A Helical Minibinder Against an Hpt Domain-Containing Protein

The target is an Hpt domain-containing protein from Flammeovirga, and the sequence used here may be only one domain of it. Hpt domains are best known for relaying phosphoryl groups through a histidine in bacterial signaling.

Target sequence: MDTLFFKTYSSIPLLKQNVWLKFKTFAREDQLKLLIETFGNDVHDLVDATRQGIAQNSKMKVKRSLHTLKGMAATVGASRLQFIAQKAESLDPQLIRKNHLIEEIEKCGNASVKEMNNS

The binder is a minibinder of 65 residues with three helices.

Starting binder sequence: LEEIERAVRERGGEPVALEYALEYMAETYERPGAVSEDVPPENAPEAARFLYKVLRKVRRRRRAQ

Structure prediction before any mutation:
């Protein structure tokens, strides 16, 4: 991963507000909390699945979990998480490990959830 | 999106407004060849699955209240 990647990645907002606002507009507070909890739990499960795929050196398992993460992130407007999941999903698992991308993906997912709670 | 907002408004901000929105979005992504500026076409199945998961949880919580 190069300097241009991290410059682009850092410039992408955690939440694309026009997407996320759809859920905020229609949700009662308890429903919004349930959505955020579901998203956060699924992010953690997918990060764990990706770690397992890396440990197994399984490109297929890593791609499947990151593809799911990418789609789920896009759905709720987690645009920064979507971006890094997309870039990582096509990489060899050993490159993901070597560049510490799973740690960055996890950090980004946690930040996205925090932003949802503060928005 | 305007259609979702109108439908919810016509129902007077019904307690089930999020359920209507989730179902509408999930059905849209289930259609073959679905196109969205927000969700890439290759991710439509994953988007629909997540939306239906949330919908089921929201319905379950409402019925338990």
């Amino acid at each position: 991963m190069d300097t241009l990647f991290f410059k682009t990645y850092s410039s992408i907002p955690l939440l694309k507000q026009n997407v996320w606002l759809k859920f905020k507009t229609f949700a009662r507070e308890d429903q919004l909390k349930l959505l955020i909890e579901t998203f956060g739990n699924d992010v953690h499960d997918l990060v764990d699945a990706t770690r397992q795929g890396i440990a197994q050196n399984s490109k297929m398992k890593v791609k499947r979990s990151l593809h799911t993460l990418k789609g789920m992130a896009a759905t709720v407007g987690a645009s920064r998480l979507q971006f890094i999941a997309q870039k990582a999903e096509s990489l060899d698992p050993q490159l993901i490990r070597k560049n510490h991308l799973i740690e960055e993906i996890e950090k980004c997912g946690n930040a996205s959830v925090k932003e949802m709670n503060n928005s | 999106l305007e259609e979702i907002e109108r439908a919810v408004r016509e129902r007077g901000g019904e307690p089930v407004a999020l359920e209507y929105a989730l179902e509408y979005m999930a059905e849209t992504y289930e259609r073959p060849g679905a196109v969205s500026e927000d969700v890439p076409p290759e991710n439509a199945p994953e988007a629909a699955r997540f939306l239906y998961k949330v919908l089921r949880k929201v319905r379950r919580r409402r019925r338990a209240q």

Every structure here is a computed model, and every verdict on binding is derived from such models, not from an experiment.

In the starting model, the binder lies across several target helices. Its first two helices cover an aromatic patch: binder I4, E5, V8, L18 and A21 meet target F26, while L22 and M25 meet F23. The third helix supplies the rest. F50 sits among target T38, F39, M72 and V76, L51 touches F23 and T75, and V54 and K57 lie along L34, L35 and T38. Polar contacts frame this greasy center: binder D38 pairs with target K22, E42 with K70 and K53 with D42, while N43 and E46 hydrogen-bond to H67.

The first mutant combines L1M, A47L, F50V and K53R. In the incumbent, L1 rests on target K22, A47 on T75 and F50 on T38, F39, M72 and V76, while K53 forms a salt bridge with D42. The modeled complex suggests that this set, versus the incumbent, greatly loosens binding to the target. The new side chains have no reliable placement, so their contacts cannot be read. A plausible factor is the loss of aromatic bulk at position 50, though the four mutations are not separated. The incumbent stays.

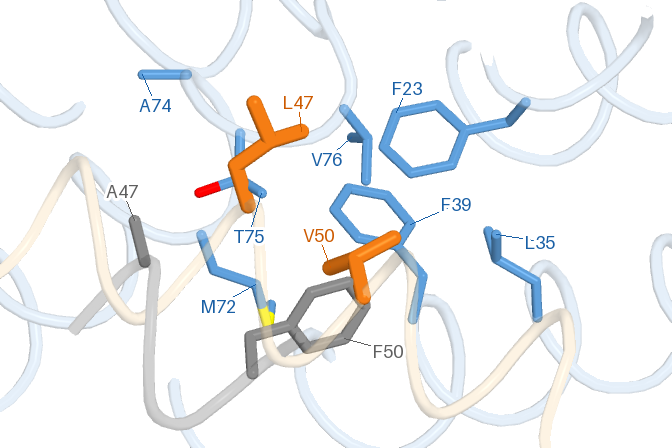
Binder mutations F50V and A47L, laid onto the earlier pose, with old side chains in gray, new ones in orange and target residues, including F39, M72, T75 and V76, in blue. The close-ups each come from a single predicted structure, whose polar contacts are dashed; the discussion ignores those that don't recur across predictions.

The next mutant carries L1M, L18I, A21H and L22Y. L1 touches target K22, L18 covers F26, A27 and Q31, A21 meets F26, and L22 meets F23. With these mutations in place, the binder is predicted to bind the target far more loosely. H21 gains a hydrogen bond to the backbone of K22 and Y22 reaches L35, but M1 loses its steady contact and I18 no longer packs its side chain against F26. Thinner cover over that ring may contribute; the blame cannot be assigned to one mutation. The incumbent stays.

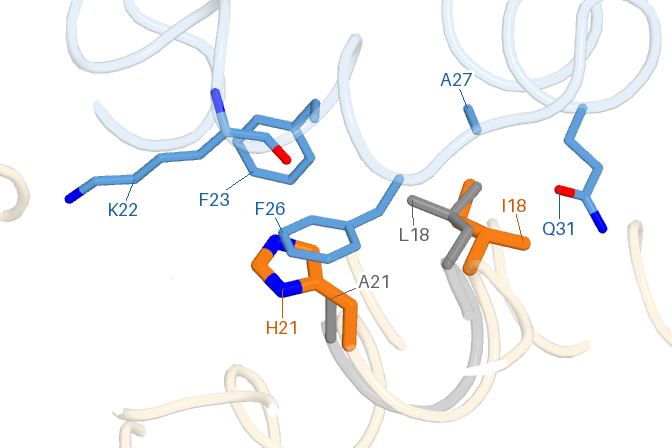
Binder mutations L18I and A21H near target K22, F23, F26, A27 and Q31.

Now E14D, A17D, V39I and R61L are combined. E14 has no steady contact, A17 only grazes target F26, V39 touches A74, and R61 lies loosely near D30 and L34. If I had to sum up the predicted effect in a word, it'd be neutral. D17 hydrogen-bonds to Q31, I39 adds T75, and L61 settles against D30 and L34, while contacts from V8 to F26 and from the backbone of P15 to Q31 disappear. Gains and losses may offset each other. The incumbent stays.

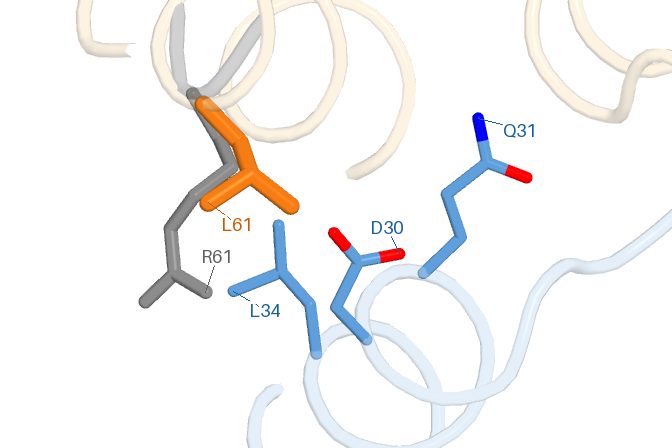
Binder mutation R61L beside target D30, Q31 and L34.

A21E and V58F come next. A21 sits against target F26, and V58 against Q31. Predicted binding of the target after this pair deteriorates sharply. On paper the contacts look richer: E21 forms a salt bridge with K22, and F58 adds L34. Yet L51 loses F23 and E46 loses its hydrogen bond to H67. One possibility is that the larger side chains disturb the neighboring packing, but the pair does not show which matters more. The incumbent stays.

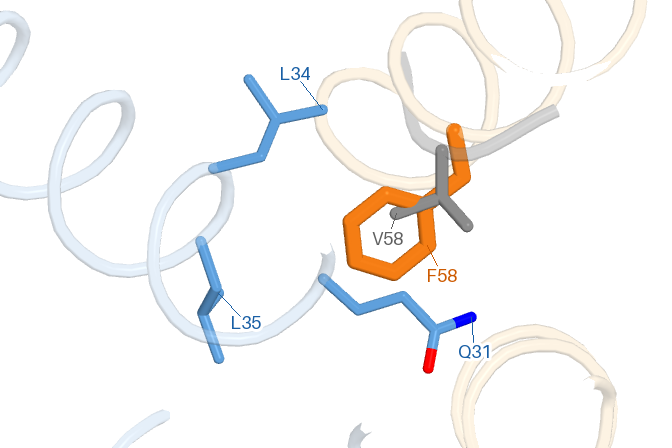
Binder mutation V58F facing target Q31, L34 and L35.

Another mutant pairs A21L with E37D. A21 touches target F26, whereas E37 touches nothing steadily. The modeled complex suggests that the pair, versus the incumbent, does not change binding to the target. L21 keeps F26 and adds K22, and F50 now reaches L35, but the hydrogen bond from E46 to H67 is lost. A larger nonpolar side chain thus appears tolerable at position 21, without a visible reward. The incumbent stays.

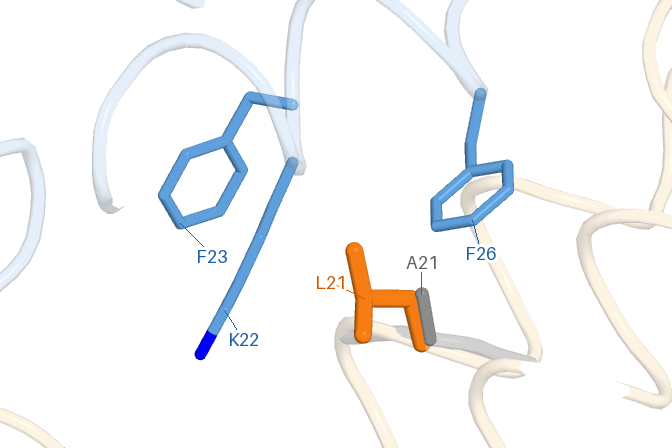
Binder mutation A21L near target K22, F23 and F26.

I4L and A17E follow. I4 covers target F26, and A17 lies at the edge of the same ring. With both in place, the binder is predicted to bind the target about as before. L4 meets F26 and K22, and E17 now makes a firmer contact with F26, while the backbone hydrogen bond from P15 to Q31 goes. Leucine and isoleucine are similar in size and greasiness, which probably explains why position 4 accepts the exchange. The incumbent stays.

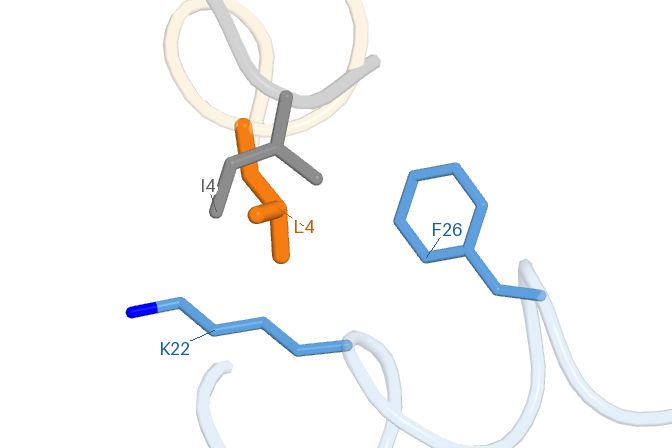
Binder mutation I4L against target K22 and F26.

The next mutant has I4L, E42D, F50Y and K53R. I4 covers target F26; E42 hydrogen-bonds through its backbone to H67 and pairs with K70; F50 fills the space between T38, F39, M72 and V76; K53 pairs with D42. If I had to sum up this set in a word, it'd be worse, and by a large predicted margin. The new contacts cannot be trusted, because the modeled placement is unsettled. Tyrosine's added hydroxyl may suit the nonpolar surroundings of position 50 poorly, but E42D and K53R remain suspects too. The incumbent stays.

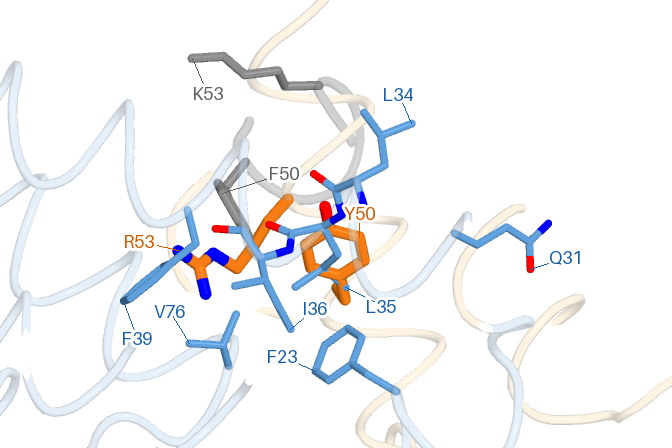
Binder mutations F50Y and K53R, laid onto the earlier pose near target L34, L35, F39 and V76.

L1I, V8T, A47S and Q65L are tried together. L1 touches target K22, V8 touches F26, A47 touches T75, and Q65 hydrogen-bonds to D30. Predicted binding of the target after these mutations deteriorates greatly. S47 hydrogen-bonds to T75 and to the backbone of G71, but L65 cannot replace the hydrogen bond to D30, and L22 loses F23. The extra polar contacts at position 47 evidently do not rescue the mutant; the individual costs are unresolved. The incumbent stays.

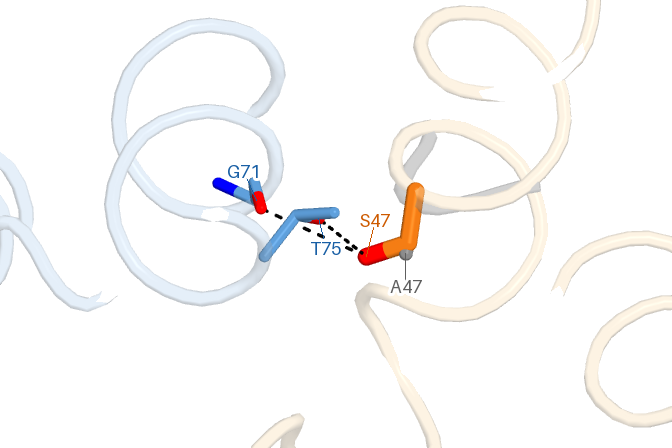
Binder mutation A47S beside target G71 and T75.

K57F is a single mutation. K57 lies along target L34 and T38. The modeled complex suggests that K57F, versus the incumbent, greatly loosens binding to the target. No dependable contacts emerge for F57. Since nothing else changes, the predicted loss belongs to this mutation; a bulky, uncharged ring may not fit where a flexible, charged chain did. The incumbent stays.

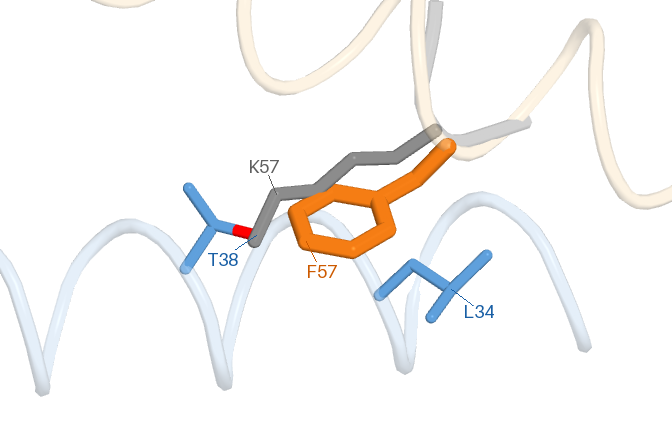
Binder mutation K57F near target L34 and T38.

E2S, R6A, P15E and P45E form the next mutant. P15 gives a backbone hydrogen bond to target Q31; the other three make no steady contact. With the set adopted, the binder is predicted to bind the target much as before. E15 only skims R28 and Q31, and E46 loses its hydrogen bond to H67, while L1 gains F26 and I4 gains K22. Most of these positions face away from the target, which fits the small effect. The incumbent stays.

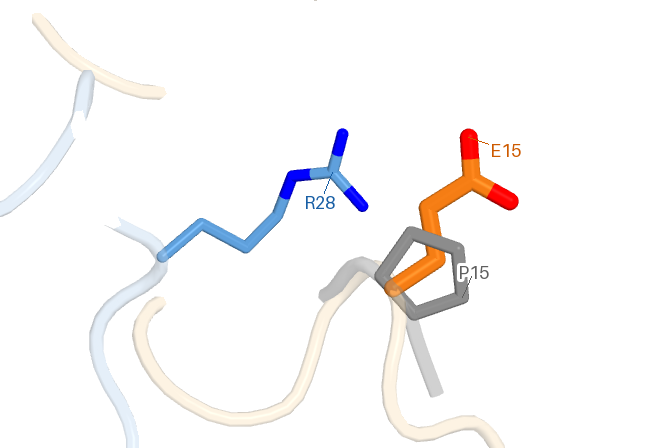
Binder mutation P15E near target R28.

L18F and A44L are paired. L18 covers target F26, A27 and Q31, while A44 has no steady contact. If I had to sum up the pair in a word, it'd be better, as a prediction. F18 keeps all three contacts and adds F23; L44 still touches nothing on the target. A broad aromatic side chain plausibly suits the two phenylalanines, although A44L was not tested apart. This mutant becomes the incumbent, carrying both mutations forward.

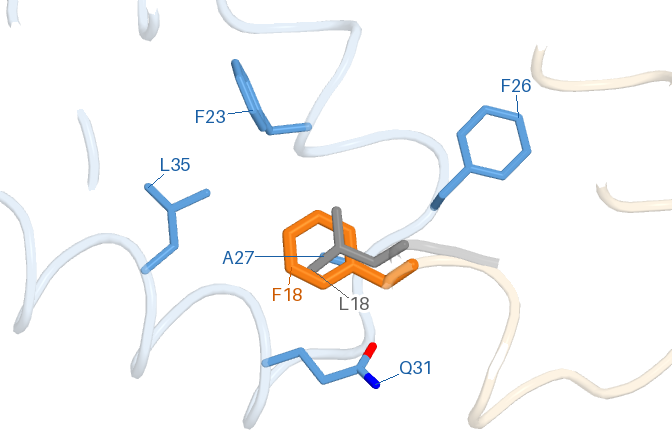
Binder mutation L18F among target F23, F26, A27, Q31 and L35.

D38E is tested alone on this new incumbent. D38 touches target V19 and forms a salt bridge with K22. Predicted binding of the target after D38E remains comparable. E38 keeps both contacts. The retained negative charge offers a simple explanation, with the extra length apparently accommodated. The incumbent stays.

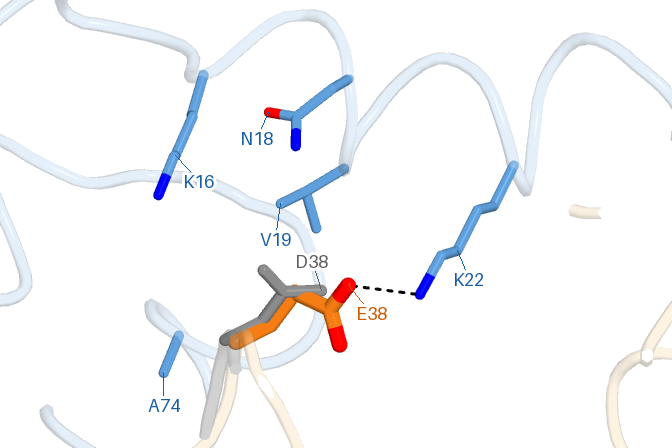
Binder mutation D38E near target V19, K22 and A74.

E14D, F18S, L22F and E42T come together. E14 has no steady contact; F18 covers target F23, F26, A27 and Q31; L22 meets F23; E42 bonds to H67 through its backbone and pairs with K70. The modeled complex suggests that this set, versus the incumbent, greatly loosens binding to the target. The new contacts are too uncertain to interpret. Serine is small and polar where a large ring had been, and threonine cannot supply the charge of E42, so either could contribute. The incumbent stays.

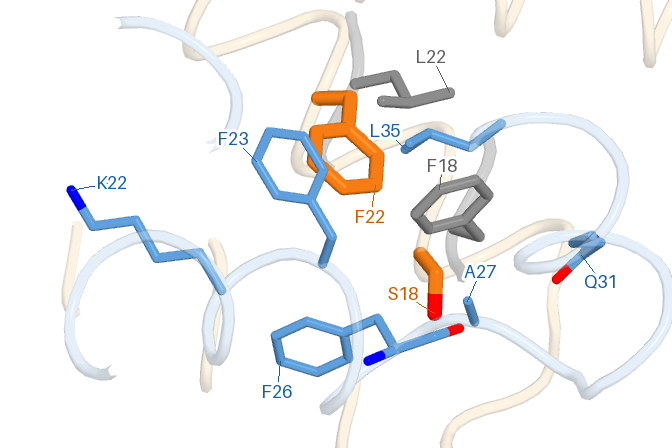
Binder mutations F18S and L22F, laid onto the earlier pose beside target F23, F26, Q31 and L35.

The next mutant holds E5R, E14P, Y52R and R61L. E5 touches target F26 and R61 touches L34; E14 and Y52 have no steady contact. With all four in place, the binder is predicted to bind the target more tightly. R5 still meets F26, L61 touches both D30 and L34, and Q65 hydrogen-bonds to D30. Leucine's greasy side chain may suit L34, but the gain cannot be credited to it alone. This mutant becomes the incumbent, and all four mutations carry forward.

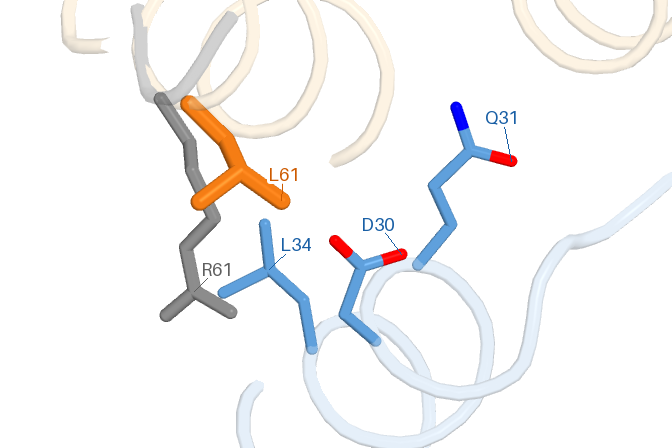
Binder mutation R61L beside target D30, Q31 and L34.

P45E now stands alone. P45 touches no target residue steadily. If I had to sum up its predicted effect in a word, it'd be neutral. E45 also makes no contact, though V39 loses A74. A position away from the interface would be expected to matter little. The incumbent stays.

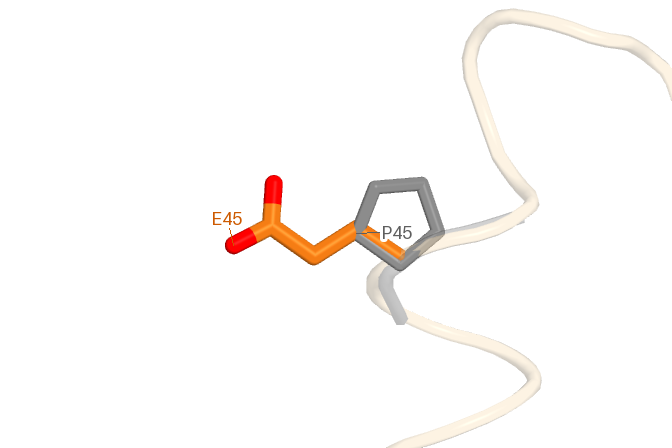
Binder mutation P45E, with no target residue close enough to be drawn.

L22F and E46N are combined. L22 meets target F23, while E46 touches H67 and T68 and hydrogen-bonds to H67. Predicted binding of the target after this pair deteriorates greatly. F22 adds L35, but N46 keeps only T68, F18 loses F23, and N43 loses its hydrogen bond to the backbone of H67. Asparagine is shorter and uncharged, which may weaken the hold on H67; the part played by L22F remains open. The incumbent stays.

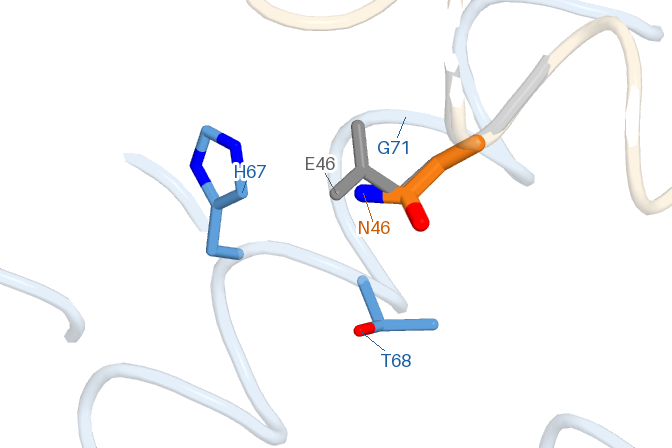
Binder mutation E46N near target H67, T68 and G71.

I4N, P40Q, A47I and V58Y make up another mutant. I4 covers target K22 and F26, P40 brushes A74 and Q82, A47 meets T75, and V58 meets Q31. The modeled complex suggests that the set, versus the incumbent, greatly loosens binding to the target. Y58 hydrogen-bonds to Q31 and adds L34, but N4 loses its contacts, and L1 and R5 both leave F26. Polar asparagine is a likely poor match for that ring, without being the proven cause. The incumbent stays.

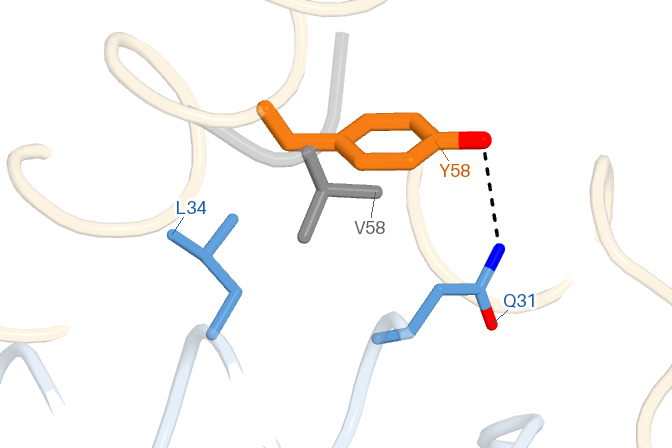
Binder mutation V58Y facing target Q31 and L34.

P40A is tried by itself. P40 only brushes target A74 and Q82. With alanine adopted, the binder is predicted to bind the target as before. A40 makes no steady contact, and V39 loses A74, E42 its packing against H67, and N43 its hydrogen bond to the H67 backbone; F50 gains T75. The contacts do not explain why these losses cost so little. The incumbent stays.

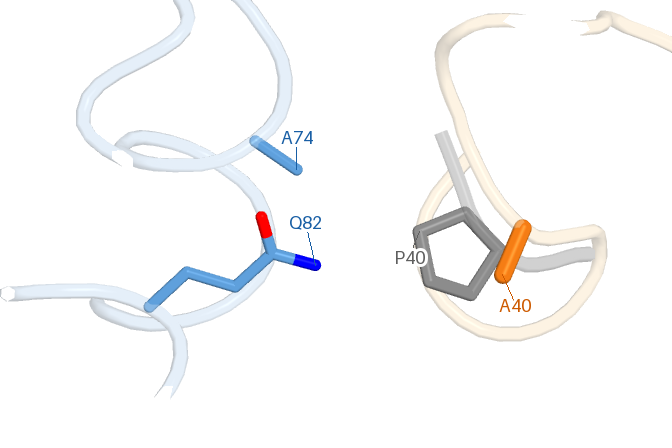
Binder mutation P40A near target A74 and Q82.

V16K is also a single mutation. V16 has no steady contact with the target. If I had to sum up V16K in a word, it'd be better, again as a prediction. K16 makes no steady contact either, so the interface does not explain the gain. This mutant becomes the incumbent.

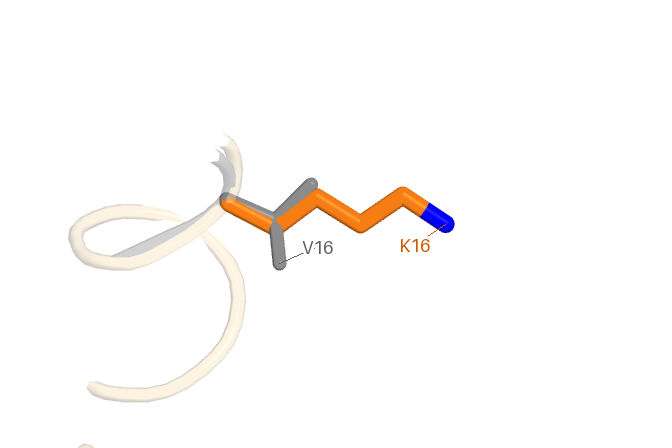
Binder mutation V16K, with no target residue close enough to be drawn.

That last mutant is the overall best. It combines L18F, A44L, E5R, E14P, Y52R, R61L and V16K, and is predicted to bind far more tightly than the starting design.

Final binder sequence: LEEIRRAVRERGGPPKAFEYALEYMAETYERPGAVSEDVPPENLPEAARFLRKVLRKVRRLRRAQ

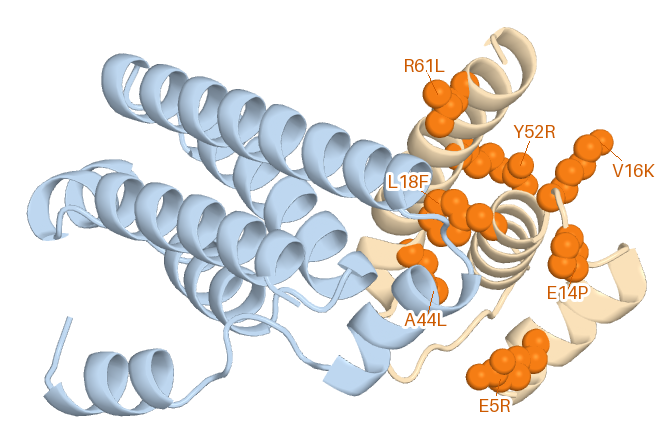
The whole final complex, with the target in pale blue, the binder in pale orange and the side chains that differ from the start as orange spheres.

The predictions favor a binder that covers target F23 and F26 with nonpolar side chains. At position 18, phenylalanine is the favored choice, while the mutants with isoleucine or serine fare far worse, always alongside other mutations. Position 4 accepts isoleucine or leucine; asparagine appears only in a much weaker mutant. Position 21 tolerates alanine or leucine, and L22 is best left alone, since every mutant that replaces it with an aromatic residue is predicted to lose heavily.

On the third helix, the predictions favor keeping F50 in its nonpolar surroundings, small A47 beside T75, and V58 beside Q31, though changes at these positions were never isolated. K57 has the clearest warning: phenylalanine alone is predicted to be very costly. Leucine at 61 is tolerated in one mutant and part of a gain in another.

Around this center, the binder needs a negative charge at 38 for target K22, where aspartate and glutamate serve equally well in the models. It also seems prudent to keep E42 for K70, K53 for D42, and N43 and E46 for H67, with the caution that losing the E46 hydrogen bond alone does not always lower the prediction. Extra contacts are not a goal in themselves: several mutants gain hydrogen bonds or a salt bridge and are still predicted to bind far worse. Positions 40 and 45 look permissive, and V16K shows that a predicted gain can arise where no contact explains it.